User: Which surface of the Bc2l-C N-terminal domain-containing protein from Enterobacterales does this minibinder cover?

Target: MTIILKSINKTLKTSFNEWMDIEGLSLDLTPYSLKKSGRALIILNVPSPYATGNNYPNVSFAITMNSEVLANGSISYSFKKPDSAGRIPITLQTDLDLTKVLGTVQARWSTARGSTGHIDSYCSISAIIDEGK

Starting binder: MDNEEYIDLKIEIMEELEKDDDYVVVGSYHQSSSSTGKSKLVFFLYNEDTGENRYLELEFDNDDDDYEFVMDEFRRKR

Here is the predicted structure of the unmutated complex.
């Protein structure tokens, strides 16, 4: 069983309404492709994100491989609360079949409704890899 | 339902929840996974008088997550 983890601890923001790479949160799974059997559990952990804006501020996250979205989610704030009233943690997970062609898993993020999404603390992406026999 | 559709939907649900003065709507999240075939919506509600939190959780199969089905589940659980 192999564990791979990448993490960042820095300030980033985005206002783009398309999936944008979160710099540093990628895992190269190419070496684990086309095995006889096995699976990988992928976990994206964003414990303290927030969003700012004037219209239900929001930020979305995804686990992607190539152009495919494997898992996604978002946080949104209500109109009646300050847009930084708290941090809403998000954890996404998915799994991959090691018998298939694998590539680089990349965390991505996006916004909607004119929002700005923020990361200003620790985030990680990890793989728990169980190669079959 | 894709990420943008879930954003619009959970905001619509938050707008509806905000009509009730028994609590403050703080926010929400959604998540979807192709590996589980499931999606989840969670809404955070706060009672300013008691300081208590309430969570409204809705879960769907990705095959059955159209607008009317989600709204029906919301109405049933609210």
């Amino acid at each position: 069983m192999t564990i791979i983890l990448k993490s960042i601890n820095k300030t980033l923001k985005t206002s783009f309404n398309e999936w944008m790479d979160i710099e540093g949160l990628s895992l190269d799974l190419t070496p684990y492709s086309l095995k006889k059997s096995g699976r990988a559990l992928i976990i994206l952990n964003v414990p303290s994100p927030y969003a700012t804006g004037n219209n239900y501020p929001n930020v979305s996250f995804a686990i992607t491989m190539n152009s495919e979205v494997l898992a996604n989610g978002s946080i949104s704030y209500s109109f009646k609360k300050p847009d930084s009233a708290g941090r809403i943690p998000i954890t996404l997970q998915t799994d991959l079949d090691l018998t298939k062609v694998l590539g680089t898993v990349q965390a991505r993020w996006s916004t909607a409704r004119g929002s700005t999404g923020h990361i200003d603390s620790y985030c990680s992406i990890s793989a728990i890899i169980d190669e079959g026999k | 339902m894709d990420n943008e559709e879930y954003i619009d939907l959970k905001i619509e649900i938050m707008e509806e929840l905000e009509k009730d003065d028994d609590y403050v709507v703080v926010g929400s999240y959604h998540q979807s996974s192709s590996s589980t075939g499931k999606s989840k919506l969670v809404f955070f509600l706060y009672n300013e008088d008691t300081g208590e939190n309430r969570y409204l959780e809705l879960e769907f199969d990705n095959d059955d997550d159209d607008y009317e089905f989600v709204m029906d589940e919301f109405r049933r659980k609210r």

Model: It covers a sheet edge, pairing its first strand with target Asn72 through Ser78 while its first helix lies against target Tyr56 and Arg113. All structures here are predicted, and the binding outcomes are computed from them rather than measured. Each mutant is compared with the baseline, the best design so far.

User: What happens with methionine 14 to glutamine, glycine 27 to valine and tyrosine 29 to phenylalanine?

Model: Helix residue Met14 rests on target Tyr56 and Ser76 through Ser78. On the binder strand, Gly27 grazes that stretch and Tyr29 meets target Ile75. Predicted affinity falls. Gln14 and Val27 both reach target Tyr77, but packing thins at positions 14 and 29, which may explain the loss.

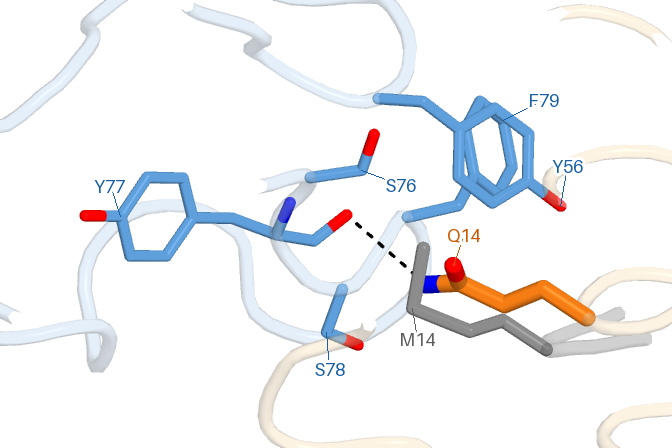
Methionine 14 to glutamine near target Tyr56 and Tyr77, with the old side chain gray, the new orange and target residues blue. These views use one predicted model apiece and draw its polar contacts as dashes; the description keeps to bonds found in a majority of the models.

User: And lysine 10 to glutamine with serine 35 to alanine?

Model: Helix residue Lys10 hydrogen bonds to target Ser74 and Ser76, and loop residue Ser35 to target Thr94 and Asp95. The pair lowers predicted affinity. Gln10 keeps its bonds but loses packing, while Ala35 does the reverse. Either could be responsible.

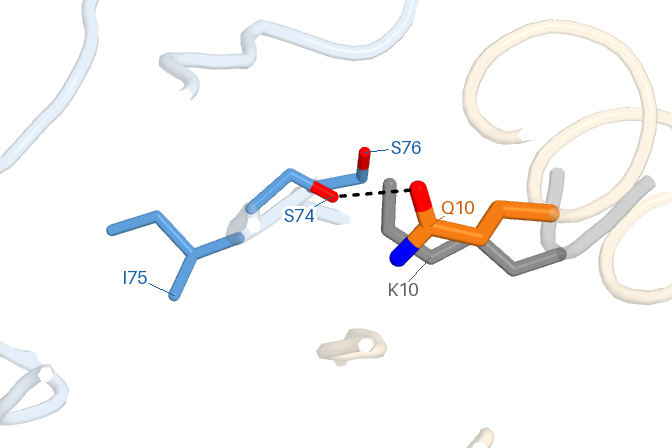
Lysine 10 to glutamine beside target Ser74 and Ser76.

User: What about isoleucine 7 to histidine, valine 25 to glutamine and serine 32 to asparagine?

Model: Ile7 sits on target Ser74 and Ala112, while Val25 and Ser32 bond through their backbones to target Ser78 and Asn72. Predicted affinity falls sharply. Those bonds survive, but His7 only skims the target and neighboring helix contacts disappear, suggesting that a polar ring fits poorly there.

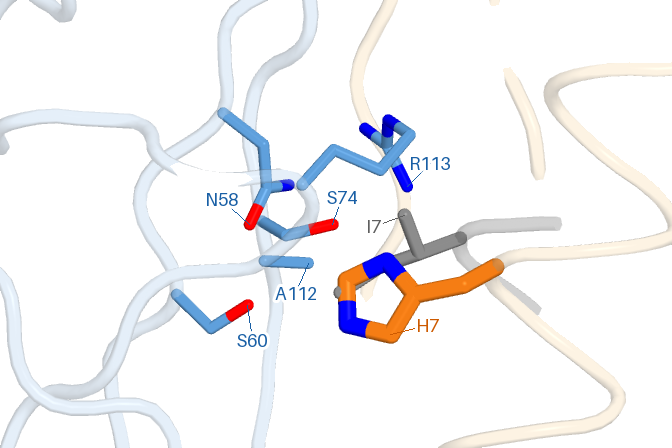
Isoleucine 7 to histidine near target Asn58, Ser74 and Ala112.

User: How about isoleucine 7 to leucine, glutamate 15 to aspartate and serine 33 to glycine?

Model: Besides Ile7's packing, this involves Glu15's contact with target Tyr56 and Ser33's bond to the target Gln93 backbone. Predicted affinity holds steady. Leu7 shifts to target Asn58, and Asp15 and Gly33 bond to target Tyr56 and Thr94, perhaps offsetting what is lost.

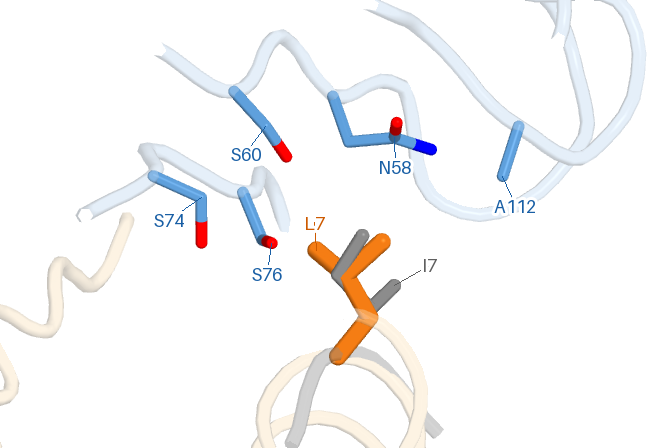
Isoleucine 7 to leucine near target Asn58 and Ser74.

User: What follows from isoleucine 11 to tryptophan and serine 35 to lysine?

Model: Ile11 lies against target Tyr56 and Arg113, and Ser35 against target Thr94 and Asp95. There is a large fall in predicted affinity. Lys35 forms a salt bridge with Asp95 but approaches the positive target Arg39. Trp11 keeps the same partners, though its bulk may disturb the helix. Repulsion and crowding are both plausible.

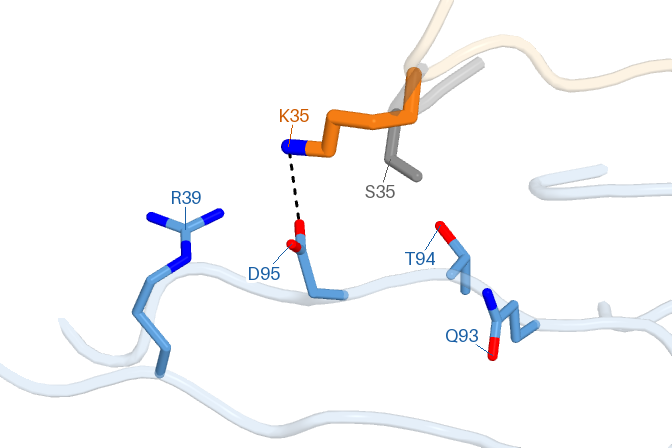
Serine 35 to lysine near target Arg39 and Asp95.

User: And isoleucine 11 to valine with serine 35 to alanine?

Model: The same helix packing and loop bonds are at stake. Predicted affinity is essentially unchanged. Val11 still touches target Tyr56 and Arg113, and Ala35 touches target Thr94. Ser35's bonds look dispensable, which points toward position 10 in the earlier mutant containing Ala35.

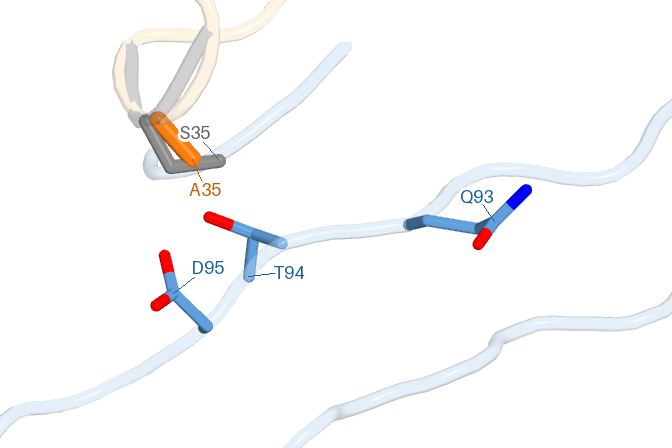
Serine 35 to alanine beside target Thr94 and Asp95.

User: What of valine 24 to lysine, serine 28 to histidine and serine 33 to phenylalanine?

Model: Of these strand residues, Val24 has no consistent partner, Ser28 pairs with the target Ser76 backbone, and Ser33 bonds to target Gln93. Predicted affinity falls steeply, and no reliable binding arrangement emerges. Larger side chains might obstruct strand pairing, but no contacts are available to show it.

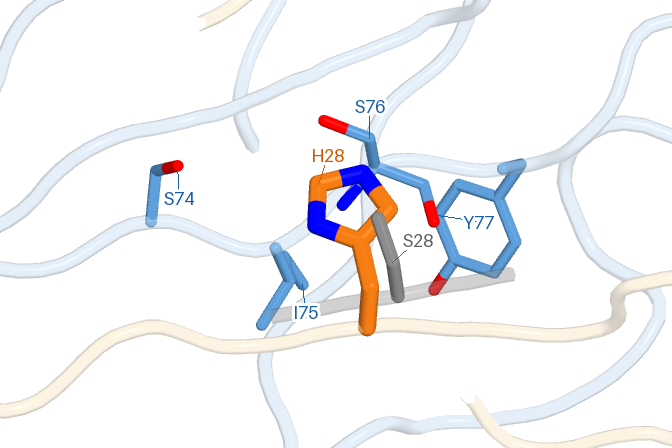
Serine 28 to histidine near target Ser76, with the mutant overlaid on the baseline pose.

User: How do glutamate 18 to arginine and valine 26 to serine fare?

Model: Helix residue Glu18 bonds to target Tyr56 and the Phe79 backbone, and Val26 pairs with target Ser78. Predicted affinity stays level. Arg18 still bonds to Tyr56, whose hydroxyl can partner either charge, and Ser26 preserves the backbone pairing, probably explaining the tolerance.

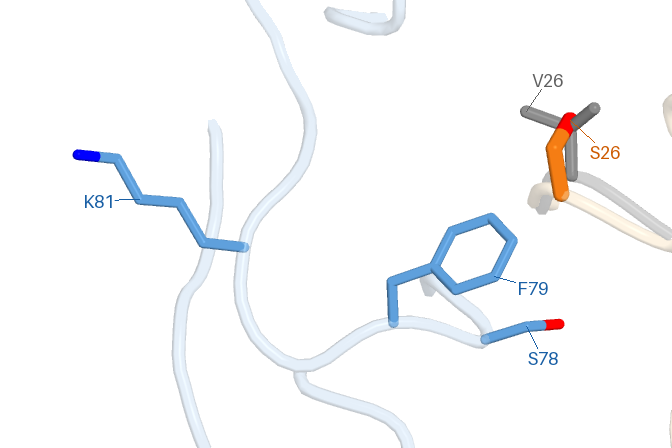
Valine 26 to serine near target Ser78 and Phe79.

User: What about tyrosine 29 to leucine and serine 33 to asparagine?

Model: Tyr29 leans on target Ile75, and Ser33 bonds to the target Gln93 backbone. Predicted affinity rises, and both substitutions enter the baseline. Leu29 now meets target Ile90, Asn33 keeps the Gln93 bond, and binder Gln31 gains one to the target Thr91 backbone. Leucine may fit this aliphatic patch better than a ring, although neither substitution is tested alone.

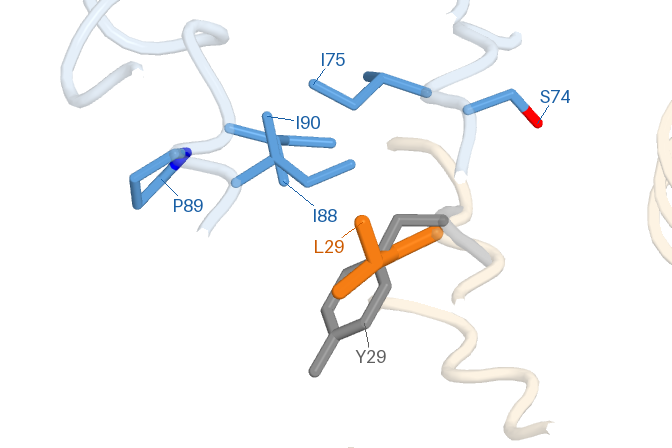
Tyrosine 29 to leucine among target Ile75, Ile88 and Ile90.

User: And glutamate 18 to tyrosine with phenylalanine 44 to methionine?

Model: Glu18 engages target Tyr56, while Phe44, on the second strand, covers target Ile88. Predicted affinity falls far below the new baseline. Neither replacement holds a lasting contact, and binder Val26 loses its pairing with target Ser78. Losing these supports may loosen that end of the interface.

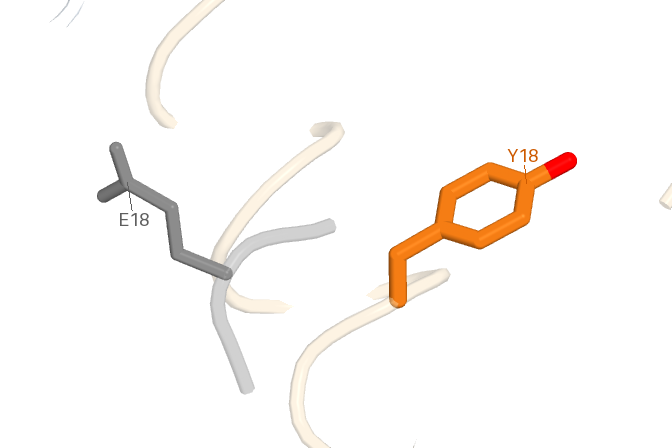
Glutamate 18 to tyrosine, with the old binder overlaid on the new pose and no target residue close enough to draw.

User: What comes of glutamate 15 to proline, glutamate 18 to arginine and glutamine 31 to tyrosine?

Model: Both glutamates touch target Tyr56, and Gln31 spans target Ile90 through Leu92. The mutant shows a steep fall in predicted affinity and cannot be placed reliably. Proline may disrupt the helix, or tyrosine may crowd the sheet.

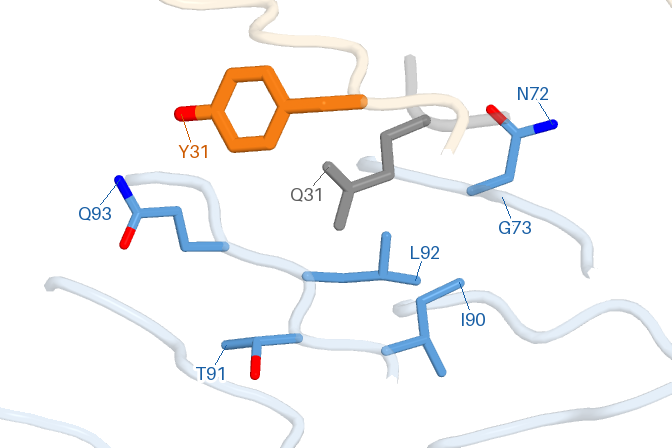
Glutamine 31 to tyrosine near target Ile90 and Leu92, overlaid on the baseline pose.

User: How about methionine 14 to glutamine, glutamate 15 to aspartate and glutamate 18 to arginine?

Model: All three original residues contact target Tyr56, with Met14 also reaching the edge strand. Predicted affinity falls heavily. Gln14 bonds to target Ser78, but none of the replacements holds Tyr56. Asp15 and Arg18 are each tolerated elsewhere, so suspicion rests on Gln14 or the combination.

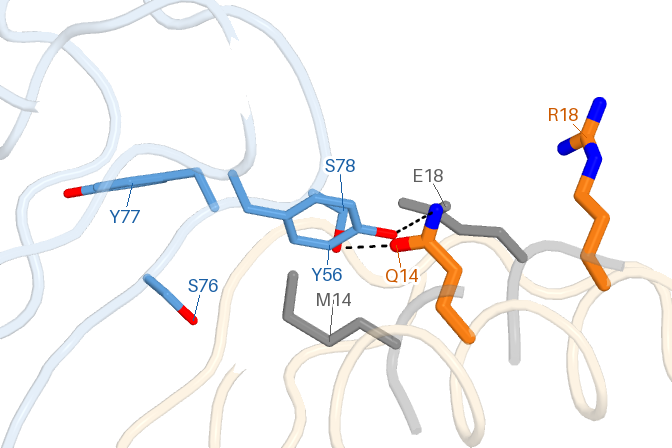
Methionine 14 to glutamine and glutamate 18 to arginine near target Tyr56 and Ser78.

User: And lysine 10 to histidine, glutamate 15 to aspartate and leucine 29 to phenylalanine?

Model: On the target, Lys10 reaches Ser74 and Ser76, Glu15 touches Tyr56, and Leu29 touches Ile90. Together the substitutions greatly lower predicted affinity. His10 loses Ser74, Phe29 moves to target Ile75 and Ile88, and Asp15 bonds to Tyr56 while binder Glu18 releases it. The contacts single out no cause.

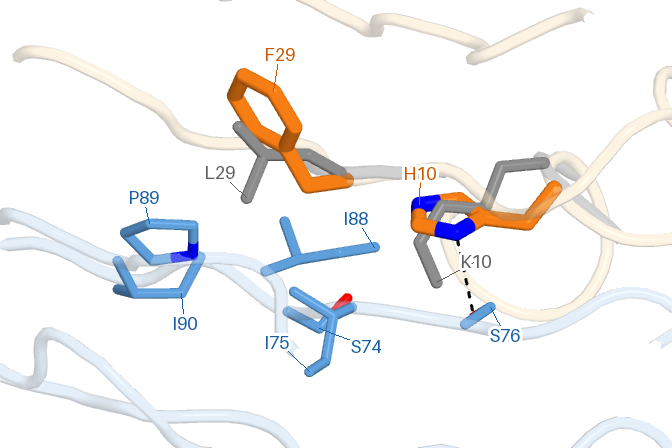
Leucine 29 to phenylalanine and lysine 10 to histidine near target Ile75, Ser76 and Ile88.

User: What about lysine 10 to glutamine with valine 26 to leucine?

Model: Lys10 bonds to target Ser74 and Ser76 and lies against the former, while Val26 pairs with target Ser78. Predicted affinity falls. The bonds persist, but Gln10 again loses packing, suggesting that lysine's long chain or charge matters. Leu26 could also contribute.

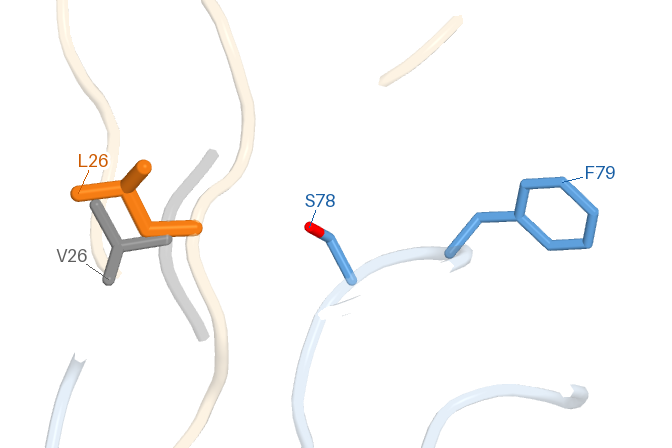
Valine 26 to leucine beside target Ser78 and Phe79.

User: What happens with glutamate 15 to methionine, glutamate 18 to arginine and serine 34 to methionine?

Model: The glutamates contact target Tyr56, and loop residue Ser34 bonds to the target Leu70 backbone. Here predicted affinity rises, making this mutant the baseline. Met15 and Arg18 both rest against Tyr56, with Arg18 also bonding to it. Met34 keeps the backbone pairing and adds packing against Leu70. Extra nonpolar contact may explain the gain, but individual contributions are unresolved.

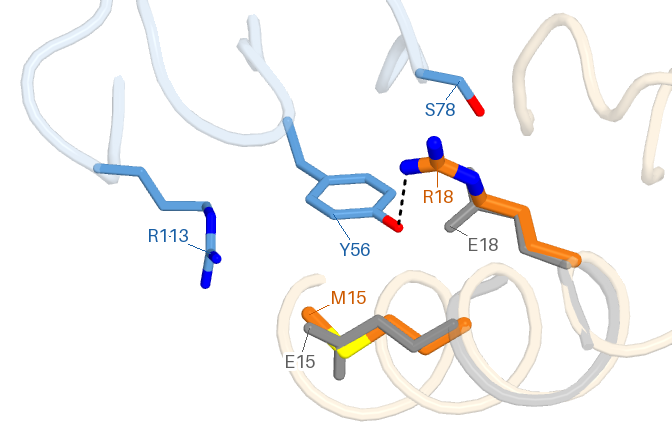
Glutamate 18 to arginine and glutamate 15 to methionine near target Tyr56, Ser78 and Arg113.

User: And methionine 14 to tyrosine, glycine 27 to alanine and leucine 29 to glutamate?

Model: Met14 bridges target Tyr56 and the edge strand, Gly27 brushes that strand, and Leu29 covers target Ile88 and Ile90. Predicted affinity falls sharply. Tyr14 retains Tyr56, Ala27 meets target Tyr77, and Glu29 keeps only Ile90. Placing a charge against isoleucine is probably costly, and added bulk at positions 14 and 27 may be too.

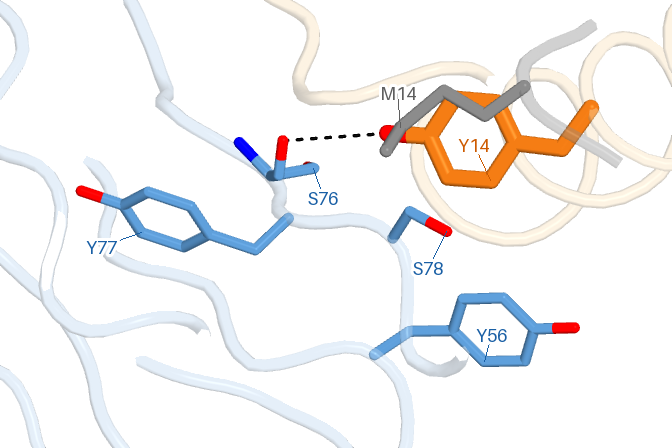
Methionine 14 to tyrosine near target Tyr56, Ser76 and Ser78.

User: Which design is best overall?

Model: The best predicted binder is: MDNEEYIDLKIEIMMELRKDDDYVVVGSLHQSNMSTGKSKLVFFLYNEDTGENRYLELEFDNDDDDYEFVMDEFRRKR

It carries glutamate 15 to methionine, glutamate 18 to arginine, tyrosine 29 to leucine, serine 33 to asparagine and serine 34 to methionine. Its predicted affinity is far above the starting design's, and its interface is modelled with confidence.

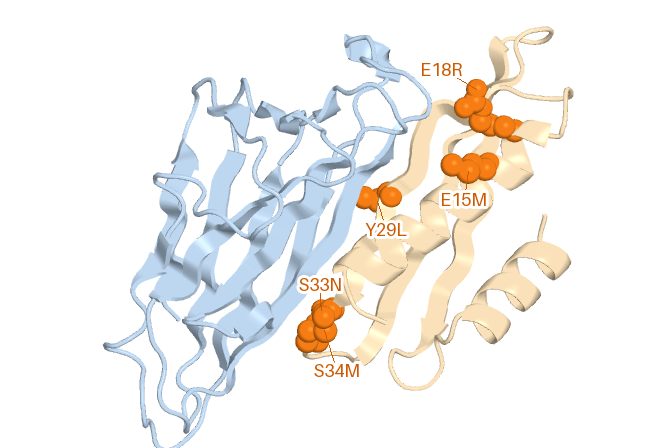
The final complex, with the target pale blue, the binder pale orange and substituted side chains as orange spheres.

User: What does this target want from a binder?

Model: The predictions favor backbone pairing from binder positions 26, 28, 30, 32 and 34 to target Ser78, Ser76, Ser74, Asn72 and Leu70. Beside that seam, they favor nonpolar cover for target Ile88 and Ile90 from Leu29 and Phe44, with Gln31 and Asn33 bonding to target backbone and Met34 lying on Leu70.

On the helix, they favor aliphatic residues at 7 and 11, lysine at 10 for the target serines, and long, flexible side chains around target Tyr56: Met14, Met15 and Arg18.

They disfavor mutants that replace Lys10 or Met14, enlarge Gly27, put proline in the helix, introduce rings at 7, 11, 18, 28, 31 or 33, place phenylalanine or glutamate at 29, or bring lysine near target Arg39. Because every mutant combines substitutions, each preference for a single position remains an inference.